The target is dienelactone hydrolase from Streptomyces.

Target sequence: MSQHVVWSDCHAGSEHSTRRSFVISGSHSTIPGTVWTSNGRSGAVPLVLLGHGGSGHRHSERVLSMADRITSSGCAAVAIDGPFHGERVASPLQPVEYQRRMAAEGIGRVLDRMADDWVAARDLLVGVGTADPTRQAYFGLSLGTRLGLAAARALGPGLRCAVFGKFGIRSTPAIHPGLHAPHRVLNDASAITAPILFHLQWDDEIFPRSGQLQLFDAFVSPDNELLGFAGGHRDTPEHASAMWHEFINRHIA

Starting nanobody, numbered sequentially along the chain: EVQLVESGGGLVQAGGSLRLSCAASGFTSSFLGSGWYRQAPGKQRVVVASIYSAGYIIYANSVKGRFTISRDNAKNTVYLQMNSLKPEDTAVYYCARLYRDGGEIYLSWGQGTQVTVSS

Here is the predicted structure of the unmutated complex.
């Protein structure tokens, strides 16, 4: 079995960065991805993996904003499309439909596949000299946390920290019951030894606060931080991105 | 396409040792990296050890200090020396190789070799 990597041309990312898309293709799957690097840097740098939310993809506004912040401090950023998102589908799927497809595949298999996809993207970037595998971080909220816990566990001992949030082991009818996997979620979380910053929306109407706090309690690092804001799931304050970046900077060095 | 053949698996008692080999047929592709992965029944495939052309070597915490990954460029082979084996090391072990051939990048996988550690 083999996978083939196809690169796009380099493009400007921002005034201080370059972006380049790639696709890791196999007989049964594709992994569309994008890497951002700081202009003028040579050699391997720390790598931040950027997960997207349920209505998003690897080029969603939050991903692009975080990629810009990450490259401004000299790190590389990478994002891949999640299962049933972005370039893995012909057109964007509504939440009910992508959740139904995840449930039909089986949530355990979806989580395993996404972890494998992140490891493949990380290994590619290490292999080509972009990324230092001993200095990694993960960022992802909501779906980015759901898909990110198994991935962060799989990235191994080079993971220096992660930012999770807006997700927990309890959910509401807005979430397909086939995605409910509290034992898997808690097991994966407890296997991550790196410091965690957890972003909590206090009145989250999709993932109740009690389930988010139970997830937070499962992380074992003594250096975990909880960041709470008023409001519902979609009320994430714009200024929080600086706080996520600052946490990553403290730990990824 | 590079073909990868794993060998060296088998049955061993706890505390014993095995040496896995991953021989690449096909040639002169630029080596970018290789890794050993394992999959226990009903479990996710997970990375065990990785070695990259830039000199990085990474081990999963569960095997650090017991396993050693190495490569022999002349034989186009990557090895995994597994010492102090435990029953929880029981799995099918797969090798993977990231390489450049003709300007393109590929990731190839072997078919796997069974390791069984009896208590």

All structures and binding outcomes here are computed predictions, not measurements.

## Round 1: Y106->K

Under Y106->K, the interface with the target is predicted to become much weaker. In the starting design, Y106 in the binder's CDR3 loop rests against target H4. With lysine there, the nanobody has no reliable modelled placement, so its new contacts cannot be read.

An aromatic ring offers histidine a broad, flat surface, and a flexible, charged lysine is probably a poor substitute. The starting design remains the reference, the best design so far.

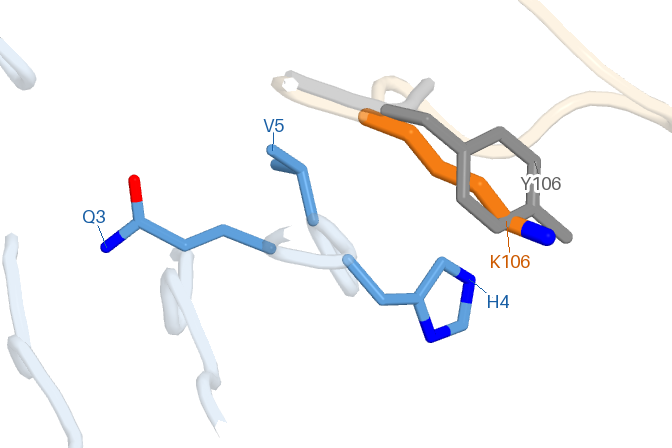
Y106->K laid onto the earlier design's pose, with the old side chain in gray, the new one in orange and target Q3, H4 and V5 in blue. Dashes in these pictures mark polar contacts in a single prediction; the text follows the consensus of the predictions, so the two can differ.

## Round 2: E104->T

E104->T is predicted to improve binding. The glutamate, also in CDR3, lies against target H4 and hydrogen-bonds to it, whereas threonine only grazes H4 and V5.

The design improves despite losing a hydrogen bond, so the contacts do not explain the gain. Possibly, holding a long, charged side chain partly out of water costs more than the bond repays. T104 enters the reference.

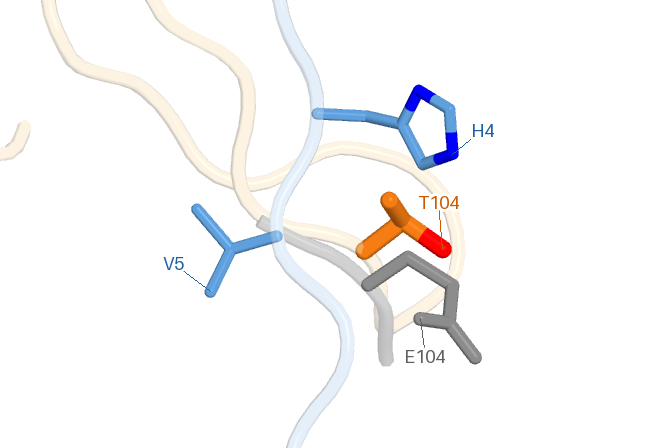
E104->T beside target H4 and V5.

## Round 3: I58->L, Y106->F, S108->E

After I58->L, Y106->F and S108->E, the modelled interface is plausibly more stable. In CDR2, I58 touches target P133 and P157, while L58 in this model touches P133 and T134. In CDR3, F106 keeps a ring against target H4, which suggests that this contact does not need the tyrosine hydroxyl. Binder E108 retains the serine's hydrogen bond to target S2 and adds packing against it.

The replacements arrive together, so none can take the credit alone. All three are carried into the new reference.

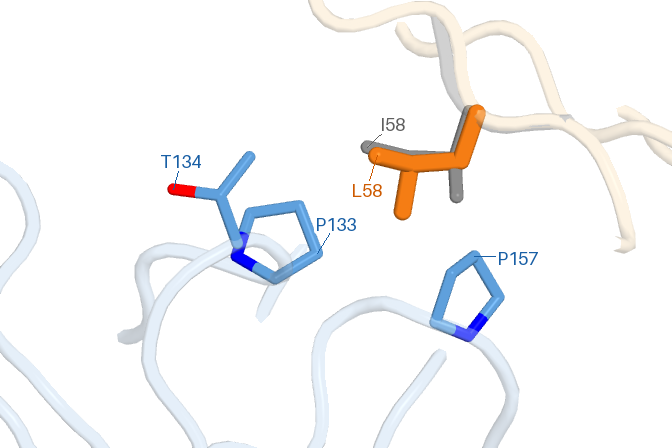
I58->L with target P133, T134 and P157.

## Round 4: L32->N

The predicted change in binding for L32->N is a large decrease. L32, in the binder's CDR1, sits against target G127, and the asparagine variant yields no dependable binding arrangement.

Glycine has no side chain, which lets a leucine settle close to the helix backbone. Asparagine is similar in size, but its amide needs hydrogen-bond partners that this patch probably does not supply. The reference keeps L32.

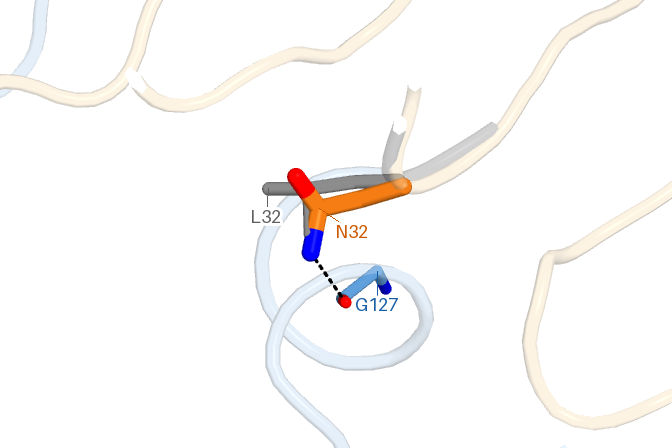
L32->N next to target G127.

## Round 5: E108->S

Under E108->S, the interface is expected to be neither appreciably stronger nor weaker. Restoring the original serine in CDR3 preserves the hydrogen bond to target S2 and gives up the glutamate's packing there.

The extra length and charge therefore seem to matter little. By inference, the gain in round 3 comes mainly from binder L58, F106 or both. The reference stays as it is, with E108.

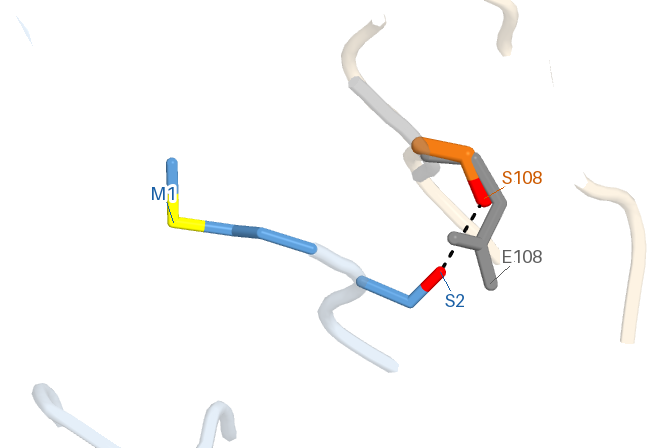
E108->S near target M1 and S2.

## Round 6: T104->D

T104->D weakens predicted binding. Where threonine only brushes target H4 and V5, aspartate presses against H4 and forms a hydrogen bond with it. Elsewhere, binder framework residue Q44 loses its hydrogen bond to the backbone of target A150.

Both acidic residues tried at position 104 bond to H4, and both fare worse than threonine. A carboxylate may be unwelcome here, although the lost Q44 bond could also contribute. T104 is retained.

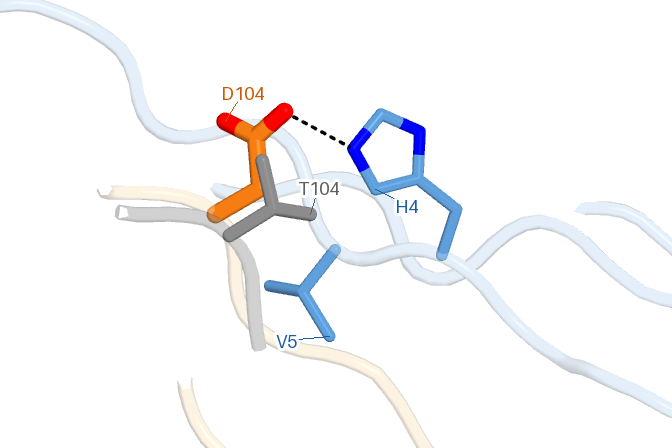
T104->D with target H4 and V5.

## Round 7: L107->Y

The computed interface after L107->Y is plausibly more stable. L107 in CDR3 makes a main-chain hydrogen bond with the backbone of target Q3 and leans on Q3 and A120. Tyrosine preserves the backbone bond, packs against the helix residues A120 and D123, and hydrogen-bonds to D123.

The longer side chain seems to tie the target's N-terminal strand and helix to the same binder position, with a ring for the nonpolar surface and a hydroxyl for the carboxylate. Binder Y37 and Y52 also bond to D123. Y107 joins the reference.

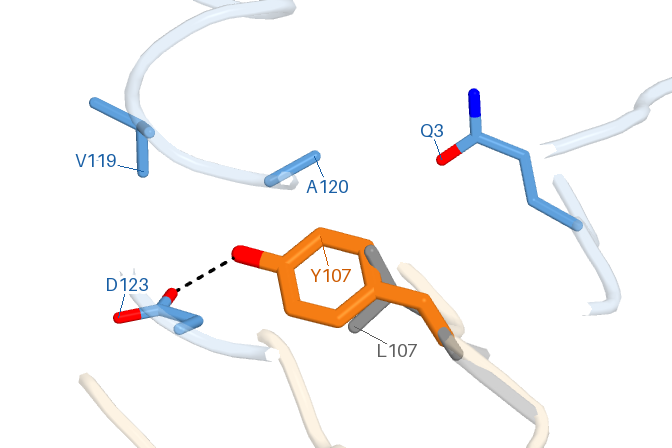
L107->Y among target Q3, V119, A120 and D123.

## Round 8: Y56->K

For Y56->K, the computed effect on binding is a decrease. Y56 in CDR2 lies across target loop residues D132 and P133. Lysine forms a salt bridge with D132 and touches P133 and T134, while binder L98 gains contact with target G127.

An exposed salt bridge often yields little, because both charges are already well solvated by water. Here it apparently fails to make up for the loss of a ring against proline. The reference keeps Y56.

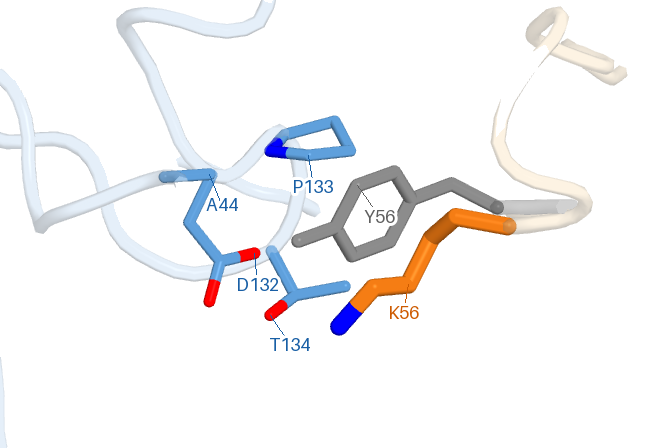
Y56->K with target A44, D132, P133 and T134.

## Round 9: Y56->K, L58->V, E108->H

Under Y56->K, L58->V and E108->H, the interface is predicted to become weaker. Binder K56 touches target P133 but loses the tyrosine's contact with D132. L58 reaches target P133, T134 and P157 in the current reference, and the shorter valine drops T134. Binder H108 bonds to and rests on target S2 as glutamate does, and binder L98 again picks up target G127.

K56 is unfavorable on its own and is a likely contributor, but the effects of the other two replacements cannot be separated. None is carried forward.

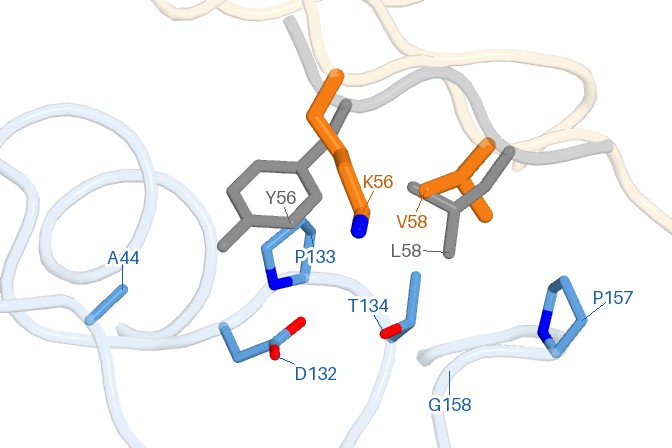
L58->V and Y56->K with target A44, D132, P133, T134, P157 and G158.

## Round 10: Y56->K, T104->N, E108->Q

Together, Y56->K, T104->N and E108->Q are expected to weaken binding greatly. Binder K56 meets target P133 and T134 in place of D132 and P133. N104 makes no lasting contact, where threonine lightly touches target H4 and V5, and Q108 keeps the bond and packing with target S2. Elsewhere, binder Y107 gains packing against target Q3, and binder L58 loses target P157.

The drop exceeds that for K56 alone, which suggests an added cost from N104, Q108 or the combination. These modest contact changes do not account for its size. The reference is unchanged.

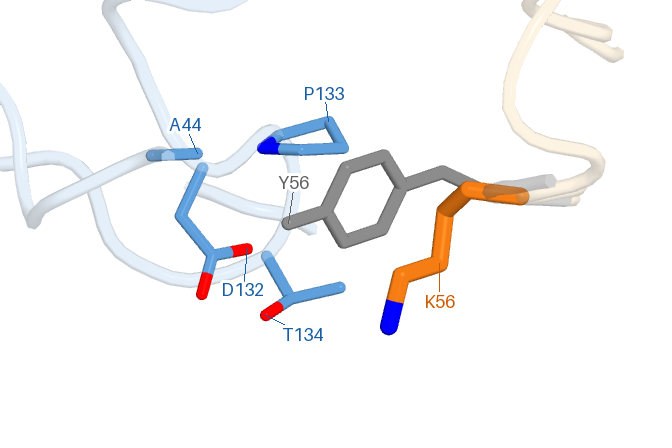
Y56->K beside target A44, D132, P133 and T134.

## Round 11: I105->H

After I105->H, the modelled interface is plausibly far less stable. I105 in CDR3 pairs its backbone with target V5 and nestles against V5 and L124. Histidine keeps these contacts, reaches target V128 and hydrogen-bonds to target W7. Binder Y107 gains packing against target Q3, but binder framework residue R45 loses its salt bridge to target D116.

The likely difficulty is a polar imidazole in hydrophobic surroundings that suit isoleucine, perhaps compounded by the lost salt bridge. As at position 104, added contacts need not mean a better design. I105 stays.

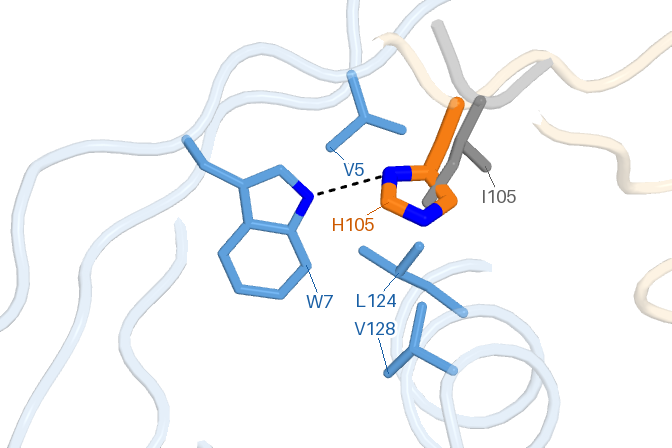
I105->H among target V5, W7, L124 and V128.

## Round 12: I105->L, Y107->V, E108->S

The predicted change in binding for I105->L, Y107->V and E108->S is a steep decrease. In the reference, these CDR3 positions run along target V5, Q3 and S2 and reach the helix at A120, D123 and L124. The variant cannot be placed on the target with any certainty.

S108 is about neutral in round 5, so suspicion falls on the other two. Valine lacks the reach and hydroxyl with which tyrosine engages D123, and leucine branches differently from isoleucine and favors strand geometry less. Either or both could be responsible, and the reference is kept.

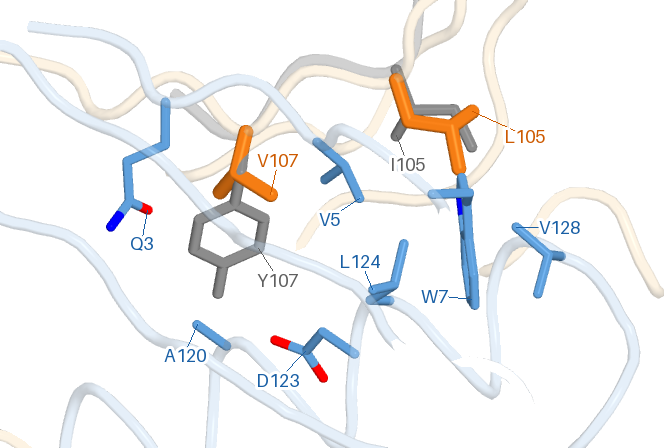
I105->L and Y107->V with target Q3, V5, W7, A120, D123, L124 and V128.

## Round 13: Y56->W

Under Y56->W, the interface is expected to stay about as strong as before. Tryptophan at this CDR2 position covers target D132 and P133, as tyrosine does, and extends to T134.

Set beside the lysine result, this suggests that an aromatic face is what matters and that a larger one adds little. The reference retains Y56.

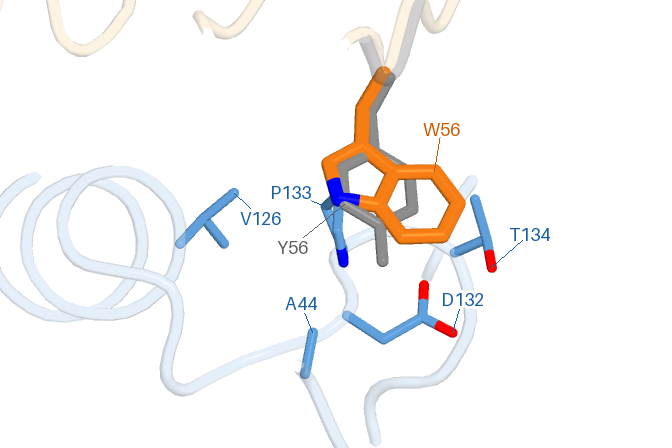
Y56->W with target A44, V126, D132, P133 and T134.

## Round 14: Y52->V

Y52->V is predicted to weaken binding sharply. Y52 in CDR2 hydrogen-bonds to target D123 and fits against D123, V126 and P133, spanning the helix and the following loop. With valine, no trustworthy bound model emerges.

Valine has no hydroxyl and is probably too short to fill that space, though this replacement cannot separate the value of the bond from that of the packing. Y52 is kept.

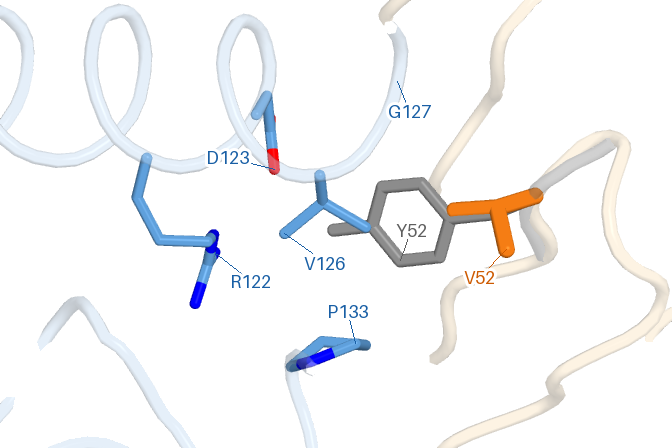
Y52->V laid onto the earlier design's pose, with target R122, D123, V126, G127 and P133.

## Final design

The best design is the reference set in round 7, which carries I58->L, E104->T, Y106->F, L107->Y and S108->E. It is predicted to bind far better than the starting nanobody, and its interface is modelled with confidence.

Final sequence: EVQLVESGGGLVQAGGSLRLSCAASGFTSSFLGSGWYRQAPGKQRVVVASIYSAGYILYANSVKGRFTISRDNAKNTVYLQMNSLKPEDTAVYYCARLYRDGGTIFYEWGQGTQVTVSS

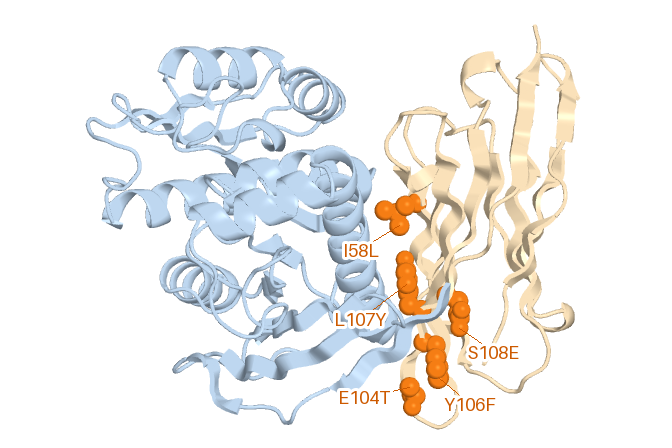
The whole final complex, with the target in pale blue, the binder in pale orange and the side chains that differ from the start as orange spheres.

## What the target wants from a binder

The predictions favor a binder strand running along the target's N-terminal strand, with backbone hydrogen bonds from binder I105, Y107 and W109 to target V5, Q3 and M1. Within CDR3, they favor isoleucine at 105 against target V5 and L124, an aromatic ring at 106 against H4, and tyrosine at 107 reaching D123. Threonine is the best residue tried at 104, while 108 accepts serine or glutamate about equally.

On the helix and neighboring loops, they favor binder L32 against target G127, Y52 at D123, and tyrosine or tryptophan at 56 over D132 and P133. Binder L58, L98, Y37, Q44 and R45 supply further modelled contacts, but none is tested alone.

The predictions argue against acidic residues at binder position 104, lysine at 56 or 106, asparagine at 32, histidine at 105 and valine at 52. Overall, they favor preserving hydrophobic and aromatic packing over trading it for a new hydrogen bond or salt bridge.